# Designing a nanobody against a STAS/SEC14 domain protein

The target is a STAS/SEC14 domain-containing protein from Paracoccaceae, possibly represented here by just one domain.

Target sequence: MPASFTILPERGLVYVHYSGFVTIGDTRDAIADYLRHPASRPGQMQLVDLSDVTGFEDDIVELIKLQAGKADLFRPADGIQTLLVYYAPHDEGFAMAKLILRSWQGVTSVMATIQRHEAEALDILGQPERRMHDLLSAAG

Starting nanobody: EVQLVESGGGLVQPGRSLTLSCAASGFTFDDALSGWYRQAPGKQRELVAAINGGATRYADSVKGRFTISRDNAKNSIYLQMNSLRPEDTALYYCAAFDNDDVKSYWGQGTQVTVSS

In silico complex, binder last:
């Protein structure tokens, strides 16, 4: 799957991994799977790992529609906001992350940033691990 | 070129209040993701409060007691800390995250000590 996720409930965190060529459909399917998952909760932080992305569907209009629908599903109740950190150490993932940030403009339920370094991405999310591998192993 | 300068820390008794300030130069808080982190001795740095545009987020341990705010005219963010507890003792850091340059900026920290 070009898009997958692992929920870390005790950390209030979702690890999302994209790989290869990523389409809007892949993202839509991953969101649907997350919403059906029994451990999903409003306000879970997201660590979005784009390090294995090699290309992506560059369609800002469709992505804006997707993010608007996602925002409705995660509509803040009593100020619950989602913090998203996009880990994009390489050029293709970085280009994808920049497109995604544009698609979030005007959406008040989301706080998002891009990071190129693994330890910085984890630090922003308040995680003690310096490597995502260690984060996932410790949770496992 | 970018500087974040924290102020307002100190020694206070439990139950008291403090306001932390963070002024930026070479960077504009405006619509950037920014916030306050803290680190107690021997512990990991943790997110206390974040602000991005009109959205705010708080650590569970400080909800209802701490409030983050931004003053764009002064290019500053603030942390109002009420009902302080000994567990709030830490070095408090201002941080800001520039998505255009993909850079993280951190202040040097201001010490808050809550003790009888």

The site on the target spans strands bearing L83 and M111 to Q115, a helix bearing D123 and I124, and nearby loops and helical surface. The nanobody meets it with its framework and three binding loops, CDR1 to CDR3. Numbering runs sequentially along each chain, without an antibody scheme, and all substitutions are in the binder. Every structure and binding outcome here comes from computation rather than experiment.

Each round modifies the baseline, the best design so far.

## Round 1: Y58H + D100P

Q: What comes of Y58H in CDR2 together with D100P in CDR3?

A: The pair is predicted to improve binding and becomes the baseline. Position 58 has no stable target contact before or after, and proline gives up D100's faint contact with target K98. Proline may restrain the loop usefully, but the contacts do not explain the gain, and neither substitution is tested alone.

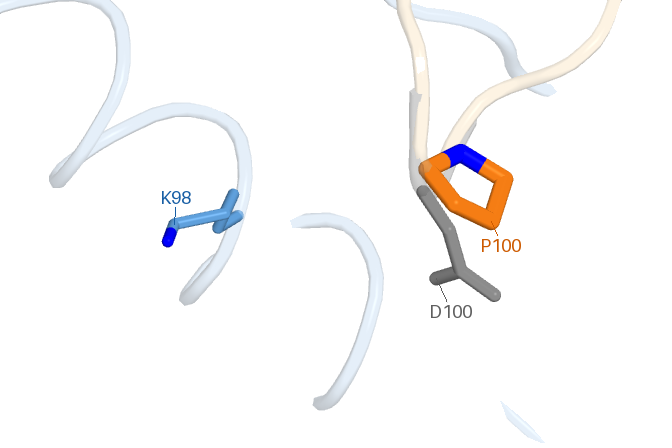
D100P near target K98, with the old side chain gray, the new one orange and the target blue. These views use one predicted model apiece and draw its polar contacts as dashes; the discussion ignores those that don't recur across predictions.

## Round 2: L33Y + N52V

Q: How does the design respond to L33Y in CDR1 and N52V in CDR2?

A: Binding is predicted to weaken greatly, so the baseline stays. Binder L33 lies against target L83, M111 and T113, while N52 also meets M111. The variant cannot be placed reliably on the target. Tyrosine might crowd this patch, though either change could be responsible.

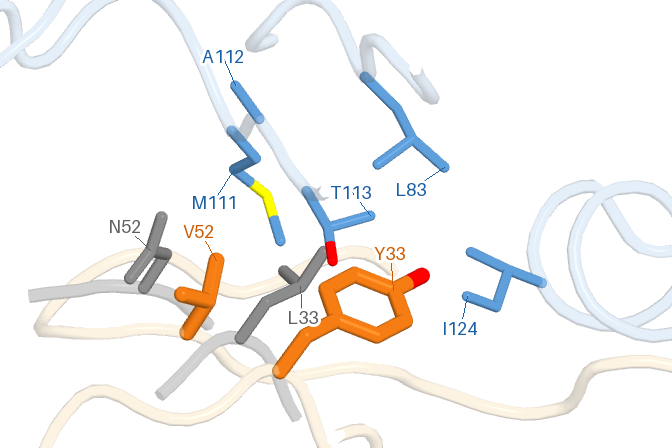
L33Y + N52V with target L83, M111, T113 and I124.

## Round 3: A50S + S104R

Q: What if CDR2 takes A50S while CDR3 takes S104R?

A: This is predicted to be highly damaging and is dropped. In the baseline, A50 grazes target M111 and S104 hydrogen-bonds to target Q115. A long, charged arginine may not fit where serine does, but no dependable complex emerges to separate the two effects.

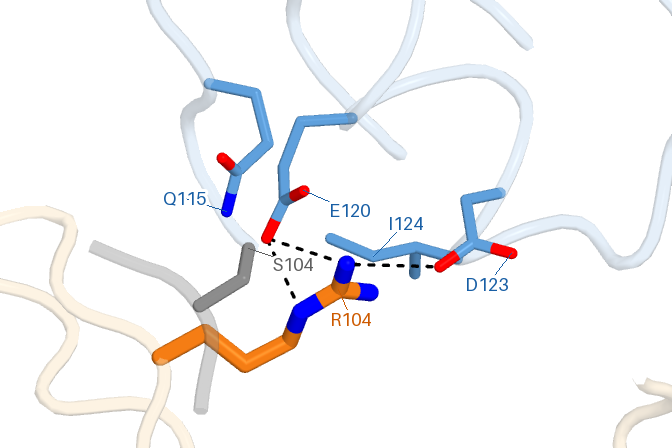
S104R with target Q115, E120, D123 and I124.

## Round 4: L33V

Q: What does shortening a CDR1 side chain through L33V do?

A: It is predicted to be tolerated, with no clear gain, so leucine stays. Valine loses target L83 but still rests against M111 and T113, suggesting that a smaller hydrophobic group supplies the packing that matters.

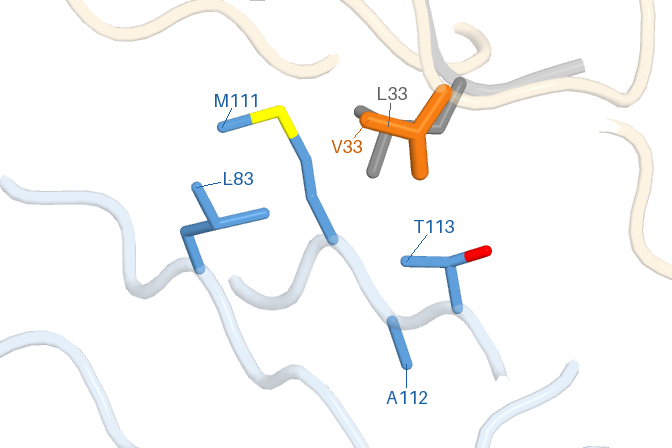
L33V with target L83, M111, A112 and T113.

## Round 5: F97R + N99L

Q: How do F97R and N99L fare together in CDR3?

A: They are predicted to impair binding severely, and neither is kept. Binder F97 covers target I124, while N99 touches target L101 and hydrogen-bonds to T113 and the I114 backbone. Arginine would bring charge to a hydrophobic contact, and leucine's side chain cannot hydrogen-bond. Both explanations are tentative because the variant's placement is uncertain.

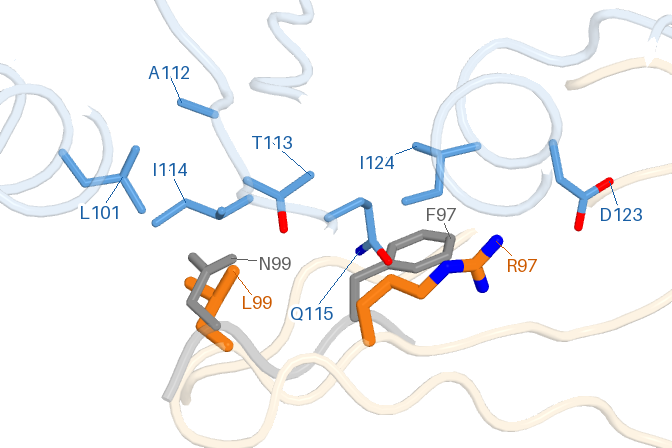
F97R + N99L with target L101, T113, I114 and I124.

## Round 6: H58Y + S104K

Q: What follows when H58Y restores the CDR2 tyrosine and S104K puts lysine in CDR3?

A: The combination is predicted to weaken binding sharply and is set aside. H58 has no lasting target contact, whereas S104 bonds to target Q115. The variant yields no trustworthy arrangement. Together with round 3, this hints that long, positive side chains suit position 104 poorly, although neither round isolates that change.

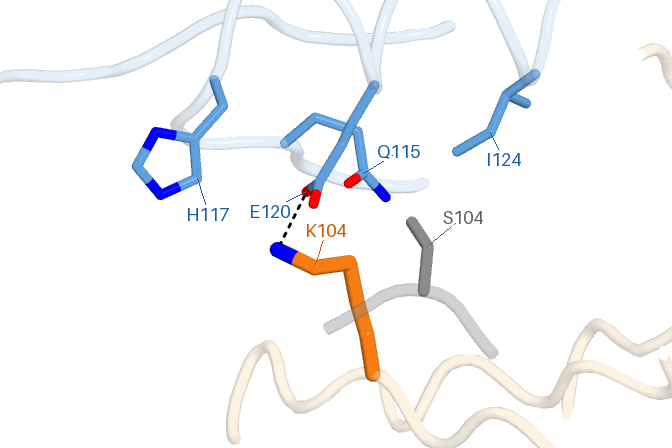
S104K with target Q115, H117, E120 and I124.

## Round 7: R57L + F97N

Q: What is the effect of R57L in CDR2 alongside F97N in CDR3?

A: The pair is predicted to impair binding, leaving the baseline unchanged. R57's hydrogen bonds to the target backbone at G43 and Q81 give way to leucine packing against Q81 and L83. Asparagine only skims target I124, where phenylalanine packs. Binder N99 also loses contacts, while N52 and P100 gain some. Losing the ring is a plausible cost, but the effects are entangled.

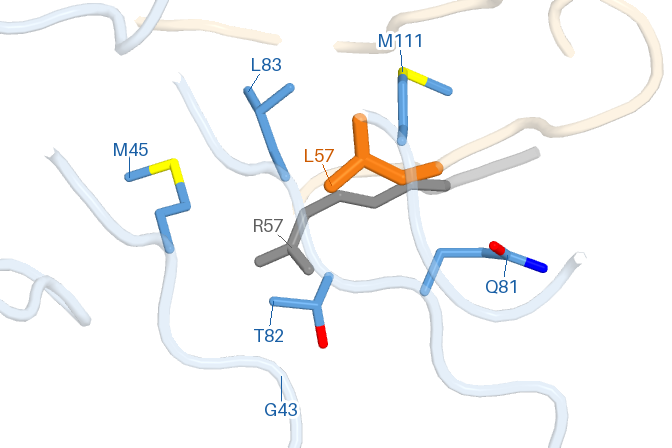
R57L with target G43, M45, Q81 and L83.

## Round 8: N99W

Q: What happens when N99W puts a large aromatic group in CDR3?

A: The substitution is predicted to be tolerated, but brings no advantage and is not adopted. Tryptophan forfeits the hydrogen bonds to target T113 and I114 and instead lies across K98, L101, T113 and I114. Broader packing may offset the lost polar bonds.

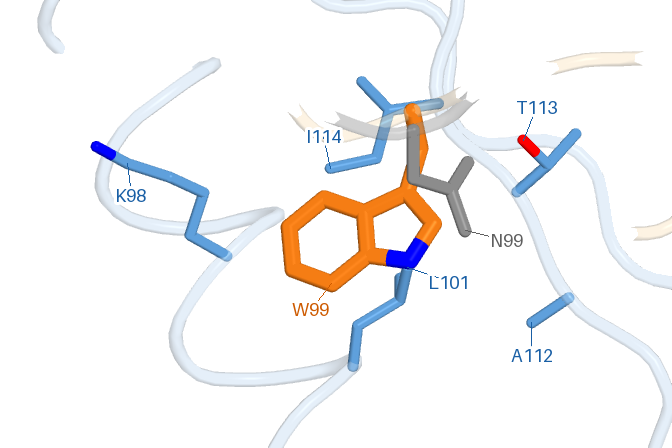
N99W with target K98, L101, T113 and I114.

## Round 9: S104T

Q: S104T adds a methyl group in CDR3; how does the design fare?

A: The change is predicted to weaken binding, so serine remains. Both residues hydrogen-bond to target Q115, so the contacts leave the loss unexplained. Limited room would fit this result and those involving arginine and lysine.

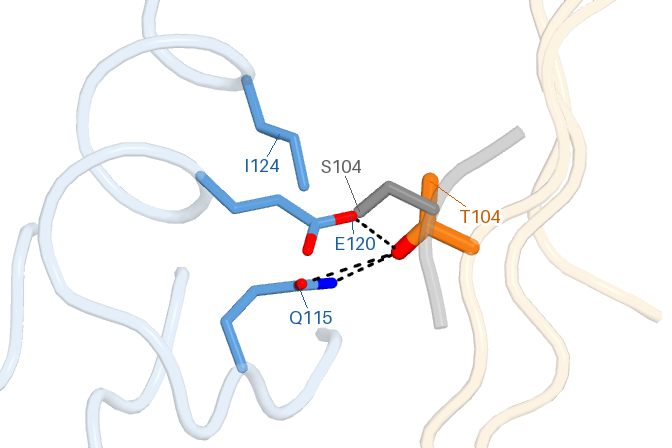
S104T with target Q115, E120 and I124.

## Round 10: N52T + T56V

Q: What do N52T and T56V do together in CDR2?

A: They are predicted to leave binding about the same and are not carried forward. Position 52 still leans on target M111, and position 56 still only brushes Q81 and M111, now also G79. Binder K63 gains a salt bridge to target D78, with no evident net benefit.

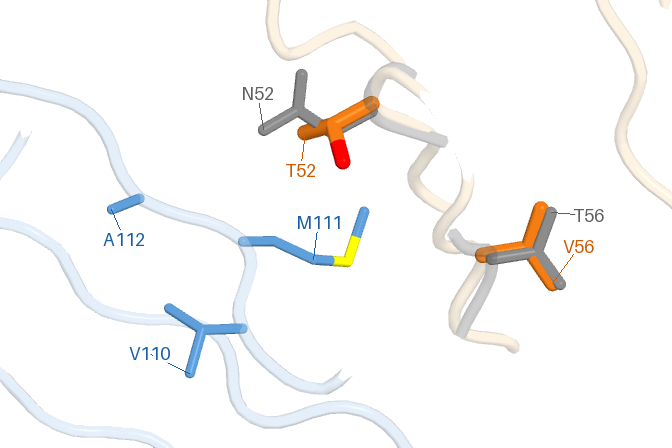
N52T + T56V with target V110, M111 and A112.

## Round 11: F97I

Q: How does F97I, trading a CDR3 ring for a branched chain, turn out?

A: It is predicted to be damaging, and phenylalanine is retained. Isoleucine still meets target I124 and adds T113, but binder S104 loses its hydrogen bond to target Q115. Hydrophobicity alone seems insufficient; the ring's shape may help position the surrounding loop.

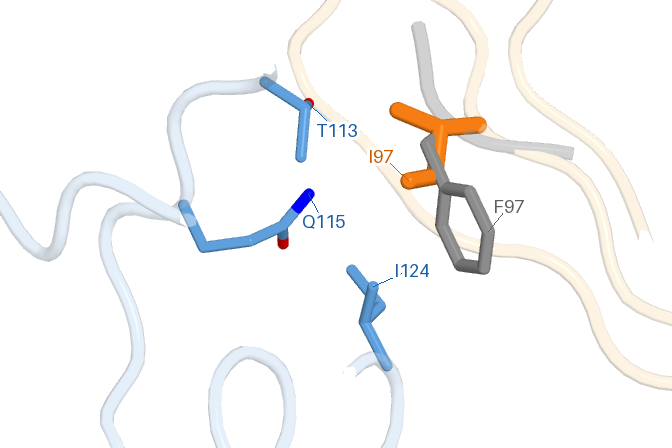
F97I with target T113, Q115 and I124.

## Round 12: F29V + R57Y

Q: What results from F29V in CDR1 plus R57Y in CDR2?

A: The pair is predicted to strengthen binding and becomes the baseline. Position 29 makes no consistent target contact in either form. Tyrosine replaces arginine's bonds to the target G43 and Q81 backbone with packing against M45, Q81 and L83, a largely hydrophobic patch that plausibly suits a ring.

The nanobody also shifts: its L33 reaches target I124, its Y37 gains contacts with target D123 and G126, and its N99 leaves target L101 and T113. The gain cannot be assigned to one substitution.

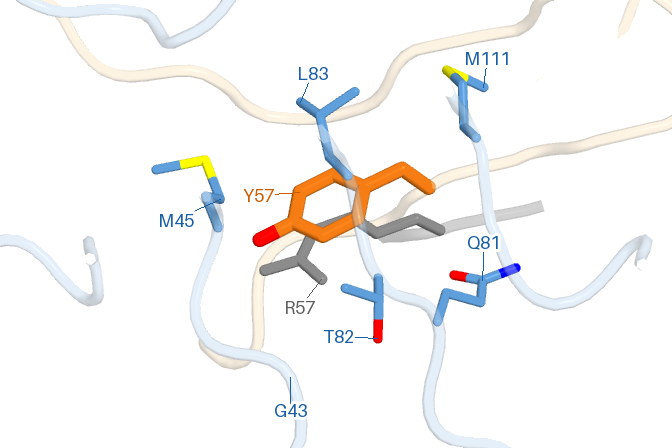
R57Y with target G43, M45, Q81 and L83.

## Round 13: V102G

Q: What does removing a CDR3 side chain through V102G do?

A: It is predicted to be advantageous and joins the baseline. Valine only grazes target Q115, H117 and E120, whereas glycine's backbone hydrogen-bonds to Q115. Binder N99 gains hydrogen bonds to target T113 and Q115, and D101 settles against target R116, although Y37 loses its bond to the target D123 backbone. Glycine's small size and flexibility probably let the loop sit closer.

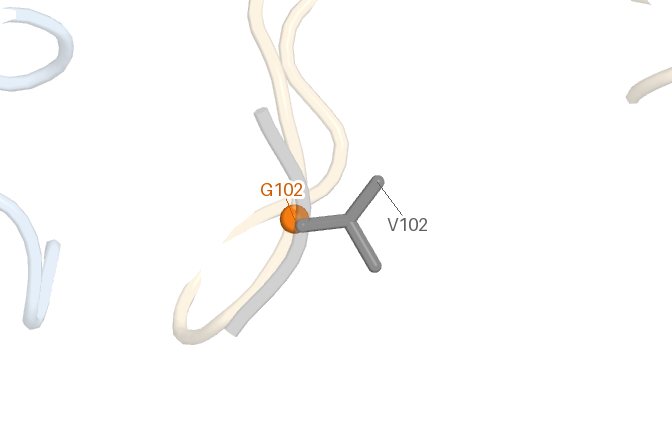
V102G, with no target residue near enough to be drawn.

## Round 14: L33K

Q: How does the design take a positive charge in CDR1 from L33K?

A: Lysine is predicted to impair binding greatly and is rejected. Leucine touches target M111, T113 and I124, but lysine keeps only T113. Binder A55, T56 and Y57 lose contacts too. Burying a charge in this mostly hydrophobic patch is likely costly.

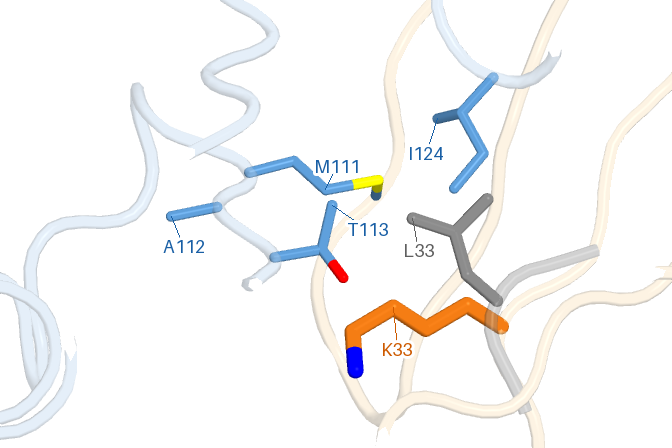
L33K with target M111, A112, T113 and I124.

## Round 15: N99G + P100I

Q: What happens with the neighboring CDR3 substitutions N99G and P100I?

A: They are predicted to be very damaging, and the baseline holds. N99 hydrogen-bonds to target T113 and Q115, while P100 nestles against target F94 and I114 and bonds backbone to backbone with R116. The replacements make only glancing contacts, and CDR2 loses some of its own. The loop may lose its shape, though the share of each change is unknown.

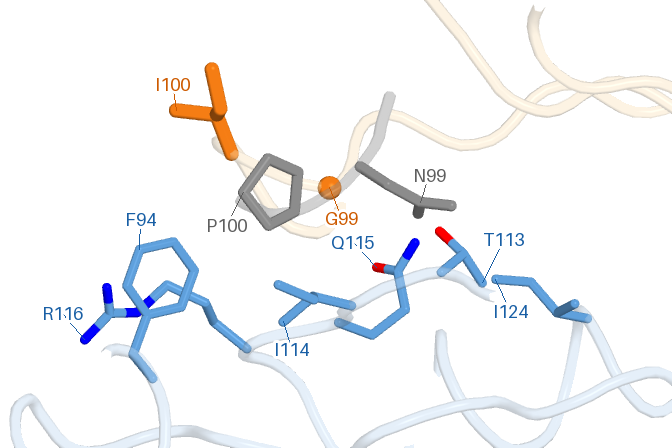
N99G + P100I with target F94, T113, I114, Q115 and R116.

## Round 16: I51T + G102L

Q: What comes of I51T in CDR2 with G102L in CDR3?

A: Binding is predicted to weaken greatly, so both are discarded. Position 51 hardly reaches target M111 either way. Leucine loses glycine's backbone bond to target Q115, and binder N99, D101 and S104 lose contacts with target Q115, R116 and D123, respectively. This echoes round 13 in suggesting that bulk at 102 displaces the loop, though I51T may contribute.

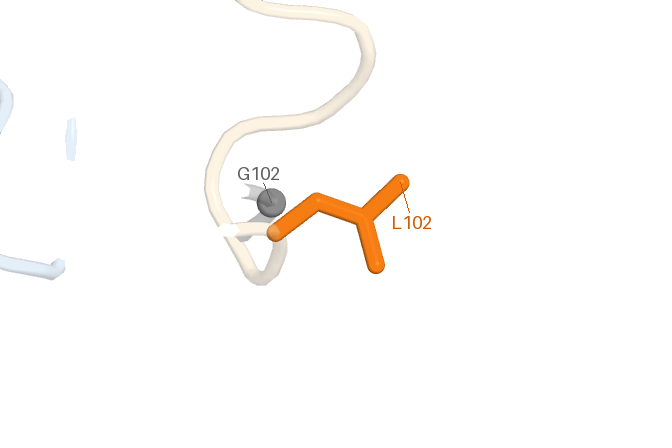
G102L, with no target residue near enough to be drawn.

## The resulting design

The best design carries F29V + R57Y + Y58H + D100P + V102G and is predicted to bind far better than the starting nanobody, with a confidently modelled interface.

Final sequence: EVQLVESGGGLVQPGRSLTLSCAASGFTVDDALSGWYRQAPGKQRELVAAINGGATYHADSVKGRFTISRDNAKNSIYLQMNSLRPEDTALYYCAAFDNPDGKSYWGQGTQVTVSS

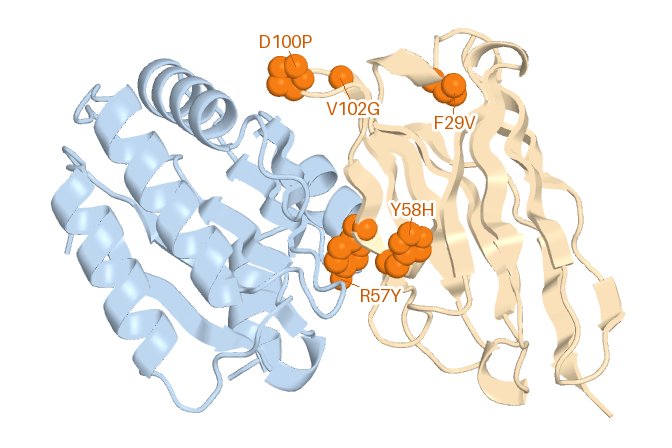
The final complex, with the target pale blue, the binder pale orange and side chains that differ from the start as orange spheres.

## What this target wants from a binder

The predictions favor hydrophobic cover over target M45, L83, M111 and I124. On the binder, that means leucine or valine at 33, phenylalanine at 97 and, on the evidence of a paired change, tyrosine at 57. Around this core, binder T56 and the H58 backbone hydrogen-bond to target Q81. Framework Y37 meets target I124 and R45 forms a salt bridge with target D123, though neither is varied.

Along target T113 to H117, the predictions favor a close-fitting CDR3, with proline at 100, glycine at 102 and serine at 104. Binder D101 pairs with target R116. Asparagine at 99 supplies hydrogen bonds, although tryptophan is tolerated on an earlier baseline.

Single substitutions argue against lysine at 33, isoleucine at 97, valine at 102 and threonine at 104. Paired ones suggest, less firmly, avoiding polar residues at 97, long positive side chains at 104, and the joint loss of N99 and P100.